The target is a DUF3237 family protein from Sphingomonadales.

Target sequence: MGPREFSVPADHNAEFIGELGFEPAFSVTIKHDPAVVIGGPKGERIYRKVTGGTVKGKINGTFYPDGTGEYSLGRSDGVIDINAHLLMRDENGEWIYLYNTGYLRPDGYYRVTSWVDADVRGKHGWVLGLFFIGSGKLAADGRSTTIDFYEVT

Starting binder sequence: MSEDLQEAAEAGQLHDARVEELSAEDKALVSRFIRLAMRARSLDDIRALVREFAEENDVSPGVREALELALRSAEANDRDRR

This is the structural model for those sequences.
């Protein structure tokens, strides 16, 4: 809102607005099997097995399918609470872990954060201690997810 | 052509331009379809879903294109898993 739209007082809100920046980091495309849905008392547990995928940008590589996946919760209001544990392998064979949480709303709003781990001895130590925000989209057949990740600066 | 569009969509290349072309109602309709497609177990289920969805809703050409893309993607995935 803002009444009116975004309006900035010169001294305080300008400082507040300048405290966060966002830089493109990498984009992922994650492929999935059909969702397994379990209708429990907390809502629908939605499991999507990872079957493959790619990452491009400041990290380049592929997704490792075993032992990983999306274990999200479908709420009674139709929002899916995203909860995904993913492994990527870069072009040199280094492992990168993503833990994605966020929201997928019925209207298509899809935003996540990611906690990213990499080996301190490898080339991706730059991800350690950074916070990432992602903008997601499901493919039309529901079998893949694309997320453009931005580093919060 | 459909594989090119799927690959571009998977990489996010169509995201901004295609999204701007759809109305808010059409975007929501596509999202509802995708949520159902995510659960479908087979190619035949996707085919039935596309037909039923198009019969139950007033789908614009843009939404119809999304449904056709889903069918082509499902067909490609089915061939690859055999």
């Amino acid at each position: 809102m803002g009444p009116r739209e975004f309006s900035v007082p010169a001294d305080h809100n300008a400082e507040f607005i300048g405290e966060l920046g966002f830089e493109p980091a990498f984009s992922v495309t994650i492929k999935h099997d059909p969702a397994v849905v379990i209708g429990g008392p907390k809502g629908e547990r939605i499991y999507r097995k990872v079957t493959g995928g790619t990452v491009k940008g400041k990290i380049n590589g592929t997704f490792y399918p075993d032992g990983t996946g999306e274990y999200s919760l479908g709420r009674s209001d139709g929002v899916i609470d995203i909860n995904a544990h993913l492994l990527m392998r870069d072009e040199n064979g280094e492992w990168i872990y993503l833990y994605n949480t966020g929201y997928l709303r019925p209207d298509g709003y899809y935003r996540v954060t990611s906690w990213v781990d990499a080996d301190v001895r490898g080339k991706h130590g730059w991800v350690l201690g950074l916070f990432f925000i992602g903008s997601g989209k499901l493919a039309a057949d529901g079998r893949s997810t694309t997320i453009d990740f931005y580093e919060v600066t | 052509m459909s594989e090119d569009l799927q690959e571009a969509a998977e990489a996010g290349q169509l995201h901004d331009a295609r999204v701007e072309e759809l109305s808010a109602e059409d975007k929501a309709l596509v999202s509802r379809f995708i949520r159902l497609a995510m659960r479908a177990r087979s190619l035949d289920d996707i085919r039935a879903l596309v037909r039923e969805f198009a019969e139950e809703n007033d789908v614009s050409p843009g939404v119809r294109e999304a449904l056709e893309l889903a069918l082509r993607s499902a067909e490609a995935n089915d061939r690859d898993r055999r």

All structures and outcomes here are model predictions, and none comes from an experiment.

The first candidate changes binder Ala28 to Gly and Ala74 to Lys. Ala28 grazes target Pro106 and Asp107, and Ala74 grazes target Asp141. In predicted binding, the pair is inferior to the starting design, which remains the incumbent. No reliable complex emerges; glycine may loosen helix 2, or lysine may crowd the interface.

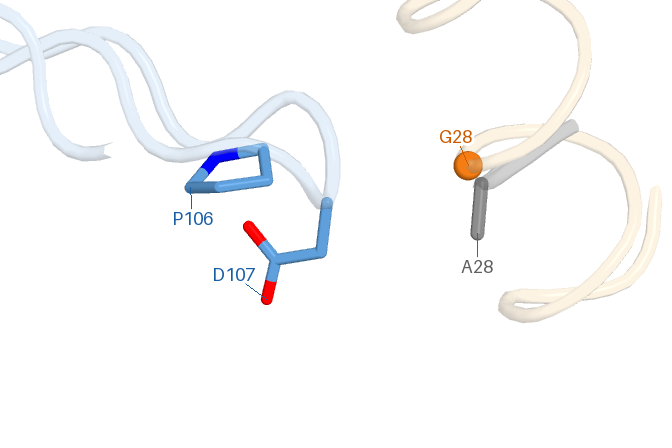
Ala28 to Gly is overlaid on the earlier pose by target Pro106 and Asp107, with the old side chain gray, the new orange and the target blue. Throughout, dashed lines are the polar contacts of just the one model drawn; the text counts only contacts that most of the models share.

Next, binder Glu10 changes to Asn, at a helix 1 site with no lasting target contact. The mutation should leave predicted binding about the same, and it is not kept. Asn10 also stays clear of the target, which probably explains the tie.

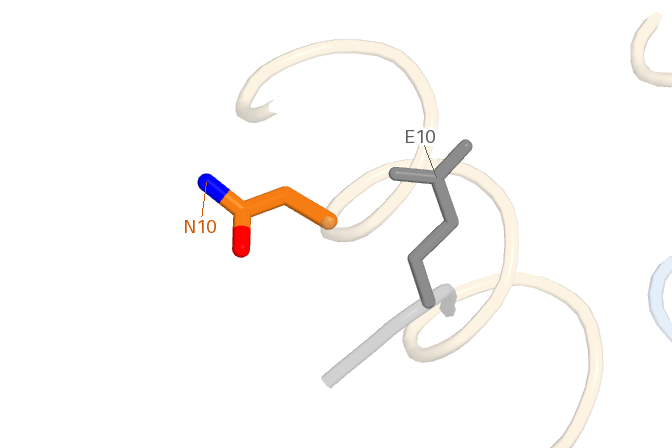
Glu10 to Asn is shown with no target residue near enough to draw.

Binder Arg32 to Phe, Ile34 to Lys and Arg41 to Leu come together. Ile34 rests against target Leu138 and Ala140, while both arginines only skim the target. The computed verdict is destabilizing for binding, and the incumbent stands. The binder cannot be placed reliably, plausibly because lysine brings a charge into a nonpolar contact.

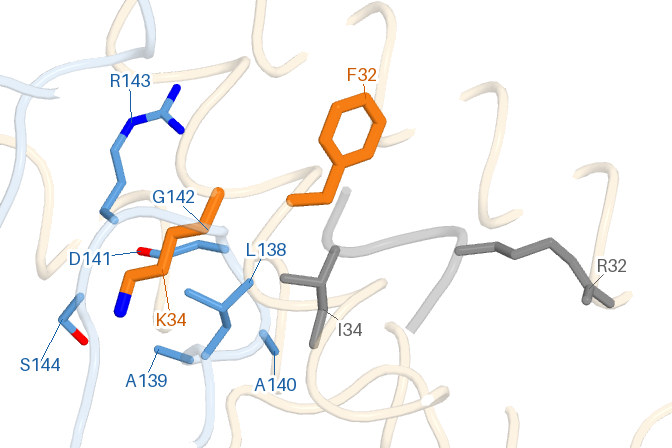
Ile34 to Lys and Arg32 to Phe appear with target Leu138 through Ser144.

Binder Ala70, which lies in helix 4 against target Ala140, changes to Ser. The mutation greatly boosts predicted affinity, and this candidate becomes the incumbent. Ser70 keeps the packing and adds a hydrogen bond to the backbone of target Ala140. A small hydroxyl likely anchors this loop without crowding it. Binder helix 2 also gains contacts with target Pro106 and Asp107.

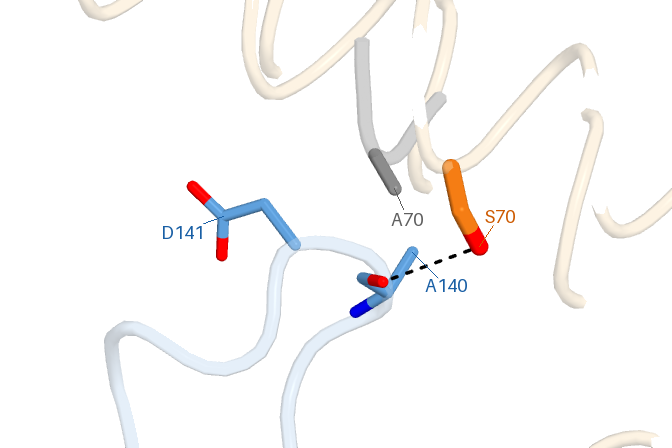
Ala70 to Ser sits beside target Ala140 and Asp141.

The next candidate changes binder Ala37 to Lys and Ala74 to Leu. The Ala37 backbone hydrogen-bonds to target Arg143, and Ala74 brushes target Asp141. Once both mutations are in, expected affinity is far lower, so neither is kept. The complex is poorly defined, perhaps because one or both sites lack room for a larger side chain.

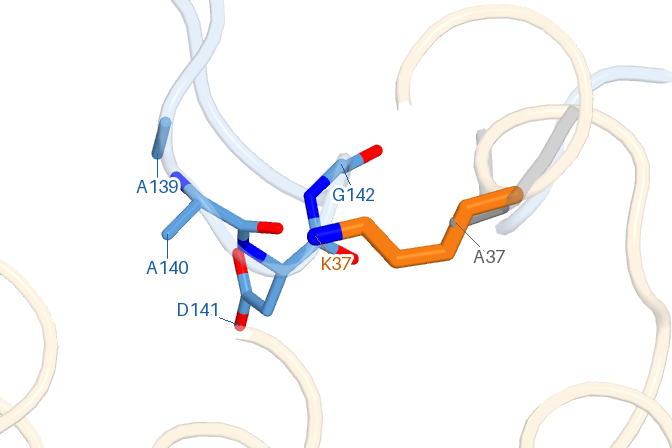
Ala37 to Lys appears with target Ala139 through Gly142.

Binder Asp16 to Ala is paired with Ser73 to Thr. Asp16 forms a salt bridge with target Lys137, and Ser73 only just reaches target Asp141. Per the model, binding moves upward, and both mutations are carried forward. Ala16 loses the salt bridge, while Thr73 settles against target Asp141. Threonine's extra methyl may improve the fit, though neither mutation is tested alone.

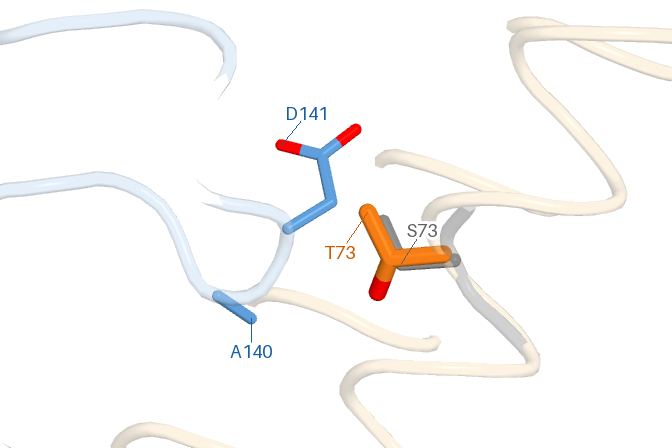
Ser73 to Thr sits beside target Ala140 and Asp141.

Binder Arg35 to Glu, Leu67 to Phe and Ser70 to Gly follow. Arg35 hydrogen-bonds to the backbone of target Gly78 and lies along target Ile80 and Pro106. Ser70 holds target Ala140, and Leu67 has no persistent partner on the target. The modelled binder is far inferior to the incumbent and is dropped. No dependable arrangement appears, and the missing Ser70 hydroxyl is one likely cause.

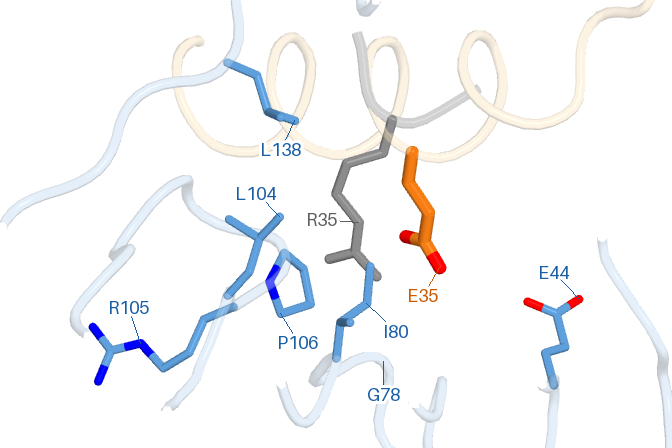
Arg35 to Glu appears with target Glu44, Gly78, Ile80 and Leu104.

Another candidate changes binder His15 to Phe, Arg35 to Pro and Asn77 to Leu. His15 leans on target Ala140, Arg35 reaches target Gly78, and Asn77 hydrogen-bonds to target Asp141. Adding these should make predicted binding much weaker, so they are set aside. The binding geometry is unresolved. Proline may distort helix 2, and leucine cannot supply asparagine's side-chain hydrogen bond.

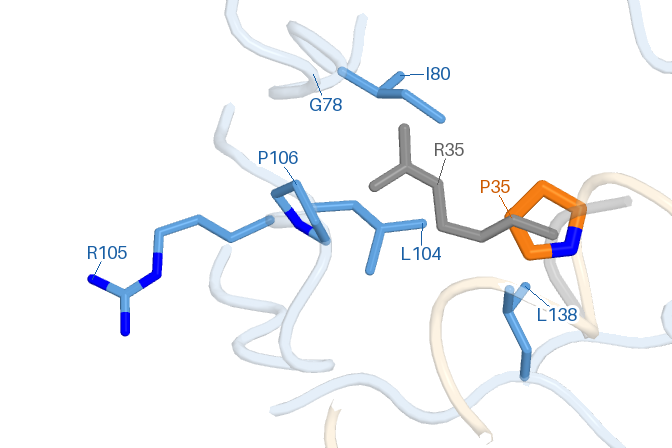
Arg35 to Pro appears with target Gly78, Ile80 and Pro106.

Binder His15 to Phe is now combined with Ala37 to Lys. The old residues contact target Ala140 and Arg143, respectively. The prediction is strongly destabilizing for binding, and the incumbent holds. There is no trustworthy complex to inspect, but added bulk beside this target loop could be responsible.

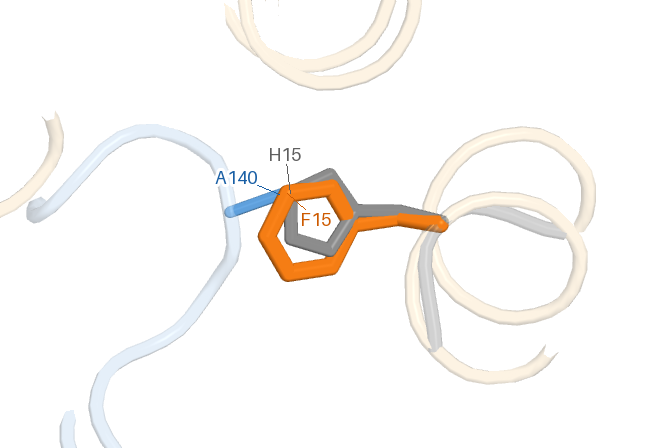
His15 to Phe is shown by target Ala140.

Binder Ser70, hydrogen-bonded to target Ala140, changes back to Ala. The mutation severely compromises predicted affinity, so serine stays. Ala70 still touches target Ala140 but loses the bond, and contacts gained by binder Ser31 and Ala37 do not compensate. This supports the hydroxyl as the source of serine's advantage.

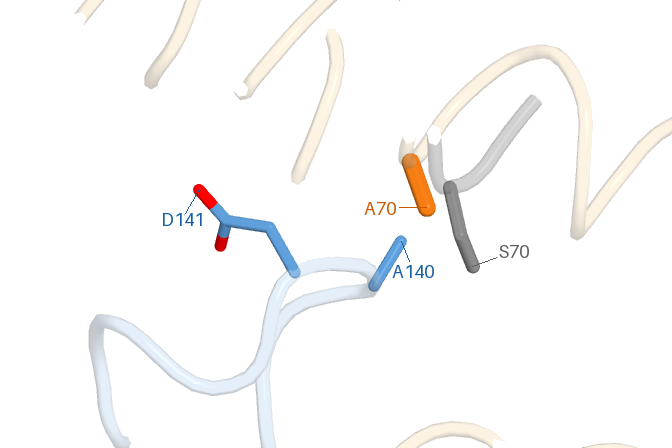
Ser70 to Ala sits beside target Ala140 and Asp141.

Binder Met38 to Val, Ala40 to Tyr and Thr73 to Lys come next. Met38 lies against target Arg48 and bonds through its backbone to target Ala35 and Arg143. The Ala40 backbone also bonds to target Arg143, and Thr73 meets target Asp141. With these mutations in place, expected affinity is much lower, and none is retained. The model finds no clear placement; the altered shapes may disturb the close backbone approach where helix 2 ends.

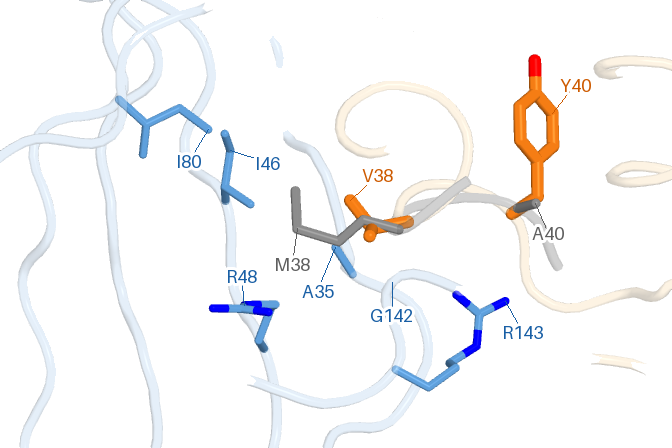
Met38 to Val and Ala40 to Tyr appear with target Ala35, Arg48 and Arg143.

Binder Thr73, resting on target Asp141, changes to Val. Per the model, binding moves neither up nor down appreciably, and the incumbent keeps threonine. Val73 makes the same contact, suggesting that the branched shape matters more here than the hydroxyl.

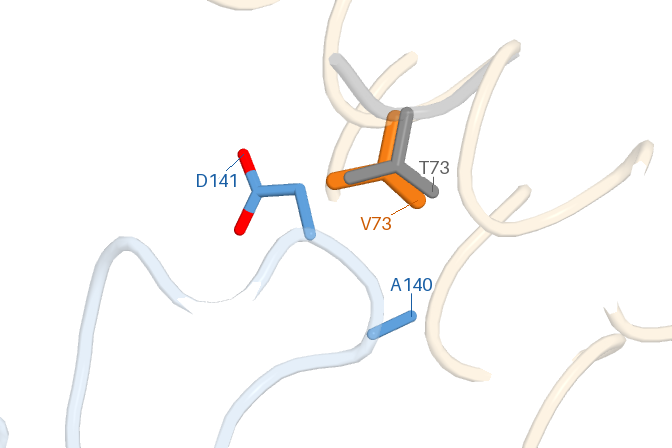
Thr73 to Val sits beside target Ala140 and Asp141.

Binder Arg35 to Trp and Ser70 to Asp replace residues that bond to the target backbone at Gly78 and Ala140. In predicted binding, this candidate is far inferior to the incumbent and is discarded. No convincing complex forms. Tryptophan may be too bulky, or aspartate may be repelled by target Asp141.

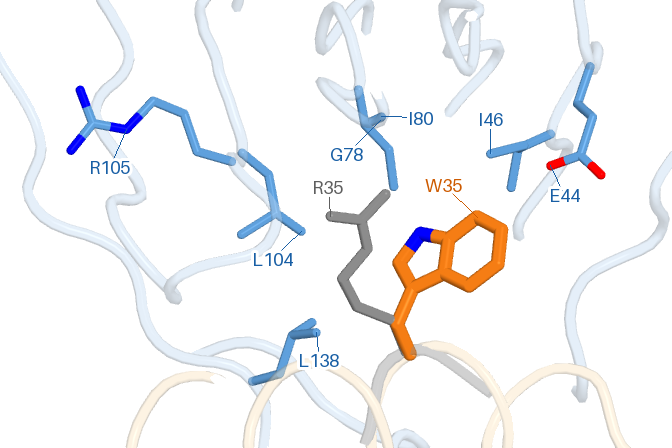
Arg35 to Trp appears with target Ile46, Ile80, Leu104 and Leu138.

Binder Ala16 to Ser accompanies Arg35 to Pro. Ala16 grazes target Lys137, while Arg35 contacts target Gly78, Ile80 and Pro106. The pair is expected to make binding much weaker and is not kept. Ser16 has no stable contact, and Pro35 meets target Leu104 and Leu138. Binder Ile34 loses target Ala140, and binder Ala37 loses its bond to target Arg143, consistent with proline distorting helix 2.

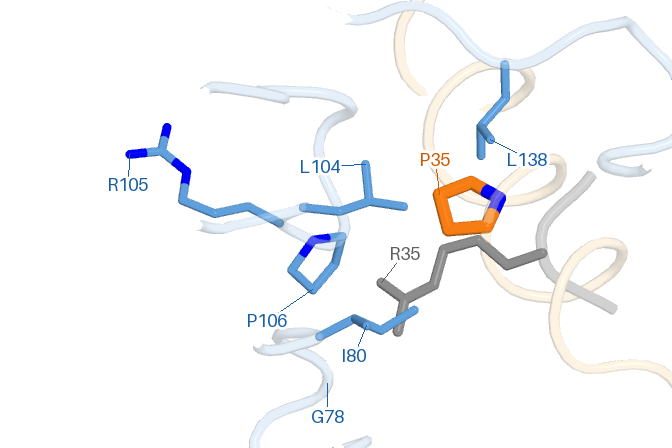
Arg35 to Pro is shown with target Ile80, Leu104 and Leu138.

Binder Arg35 to Ile is tried alone, replacing the same contacts with target Gly78, Ile80 and Pro106. The computed verdict is roughly neutral for binding, so arginine stays. Ile35 nestles against target Leu104, binder Ser31 bonds to the backbone of target Pro106 and Gly108, and binder Met38 reaches target Leu138. These gains apparently balance the lost arginine contacts.

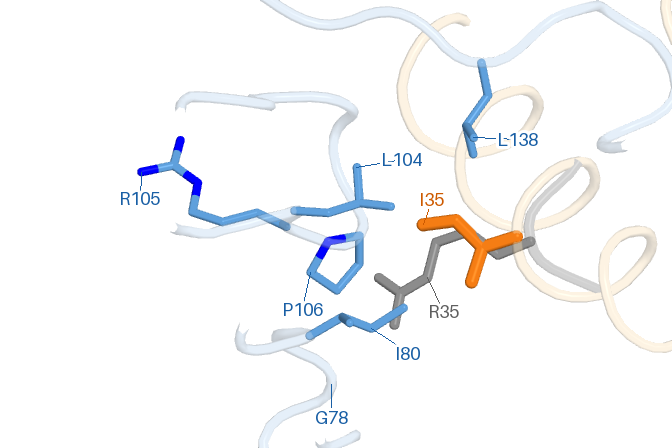
Arg35 to Ile is shown with target Gly78, Ile80 and Leu104.

The next candidate changes binder Arg35 to Pro, Ile46 to Val and Thr73 to Ala. Arg35 spans target Gly78, Ile80 and Pro106, Ile46 in helix 3 skims target Arg143, and Thr73 meets target Asp141. The mutations sharply compromise predicted affinity and are dropped. The binder's position is uncertain. Proline is again a suspect, possibly compounded by reduced packing at position 73.

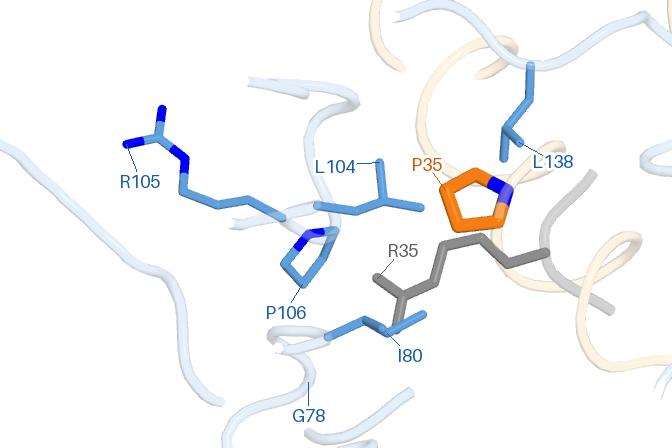
Arg35 to Pro appears among target Gly78, Leu104 and Pro106.

Binder Arg35 to Ile, Arg41 to Gln and Thr73 to Val are combined. Arg35 contacts target Gly78, Ile80 and Pro106, Thr73 touches target Asp141, and loop residue Arg41 has no regular target partner. Once all three are in, expected affinity is higher, and this becomes the incumbent. Gln41 hydrogen-bonds to the backbone of target Ala35, Ile35 meets target Leu104, and Val73 retains its contact. The extra contacts of binder Ser31 and Met38 return. Since the other two mutations are neutral separately, Gln41 may supply the gain, although a combined effect is also possible.

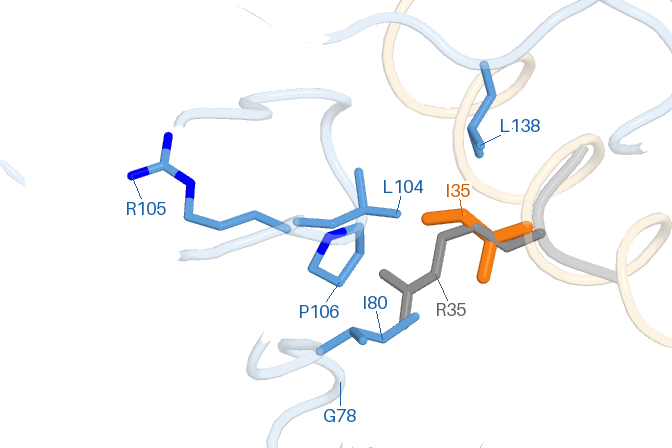
Arg35 to Ile appears among target Ile80, Leu104 and Leu138.

Binder Arg32 to Met, Ser70 to Asn and Val73 to Leu replace residues touching target Pro106, Ala140 and Asp141, respectively. Per the model, binding moves steeply downward, and the incumbent stands. Met32 makes a backbone bond with target Pro106, Asn70 still bonds to target Ala140, and Leu73 covers target Ala140 and Asp141. However, binder Ser31 loses its hydrogen bonds, binder Met38 loses its bond to target Arg143, and binder Arg81 approaches that same positive residue. The larger helix 4 side chains may shift the whole interface.

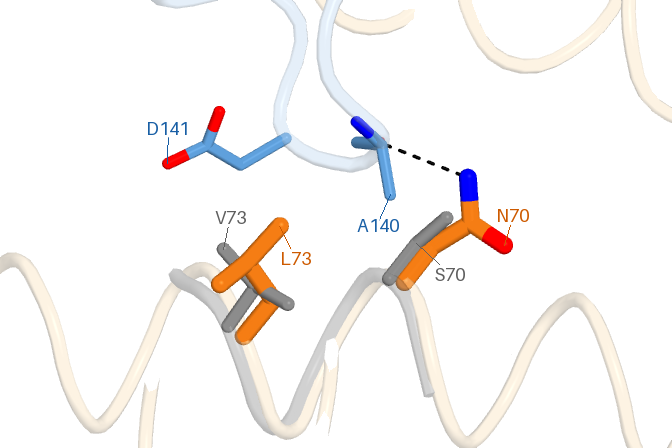
Ser70 to Asn and Val73 to Leu sit beside target Ala140 and Asp141.

Binder Ser31 changes to Ala. The serine bonds to the backbone of target Pro106 and Gly108 and rests on target Asp107. Predicted binding is on par with the incumbent, which is retained. Ala31 keeps only the packing, so those hydrogen bonds seem to add little.

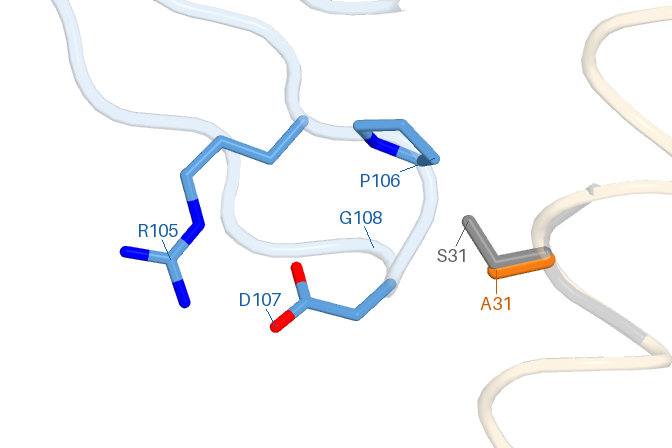
Ser31 to Ala appears with target Arg105 through Gly108.

The best design overall carries Asp16 to Ala, Arg35 to Ile, Arg41 to Gln, Ala70 to Ser and Ser73 to Val. It is predicted to bind far better than the start, with a confidently modelled interface.

Final binder sequence: MSEDLQEAAEAGQLHAARVEELSAEDKALVSRFIILAMRAQSLDDIRALVREFAEENDVSPGVREALELSLRVAEANDRDRR

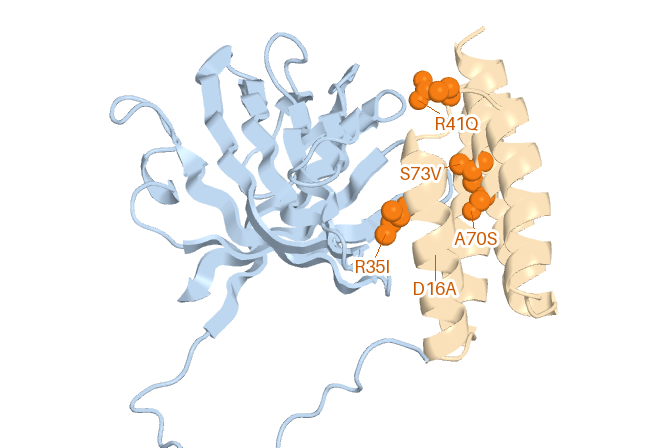
The final complex shows the target in pale blue and the binder in pale orange, with mutated side chains as orange spheres.

The predictions favor a binder that fits closely around the target loop from Ala140 to Arg143. The clearest preference is serine at binder position 70, small and able to bond to the target backbone. Nearby, binder position 73 suits threonine or valine, while binder His15 and Asn77 contact the same loop. Along helix 2, binder Ile34, Ile35 and Met38 cover target Leu104 and Leu138, although arginine does about as well at 35, and position 31 accepts serine or alanine. The backbones of binder residues 37, 38 and 40 hold target Arg143, and glutamine at 41 adds a bond to target Ala35.

The predictions disfavor removing the Ser70 hydroxyl. On the less direct evidence of combined mutations, they also disfavor proline at binder position 35, a positive charge at 34, and larger side chains at 37, 40, 70, 73 and 74.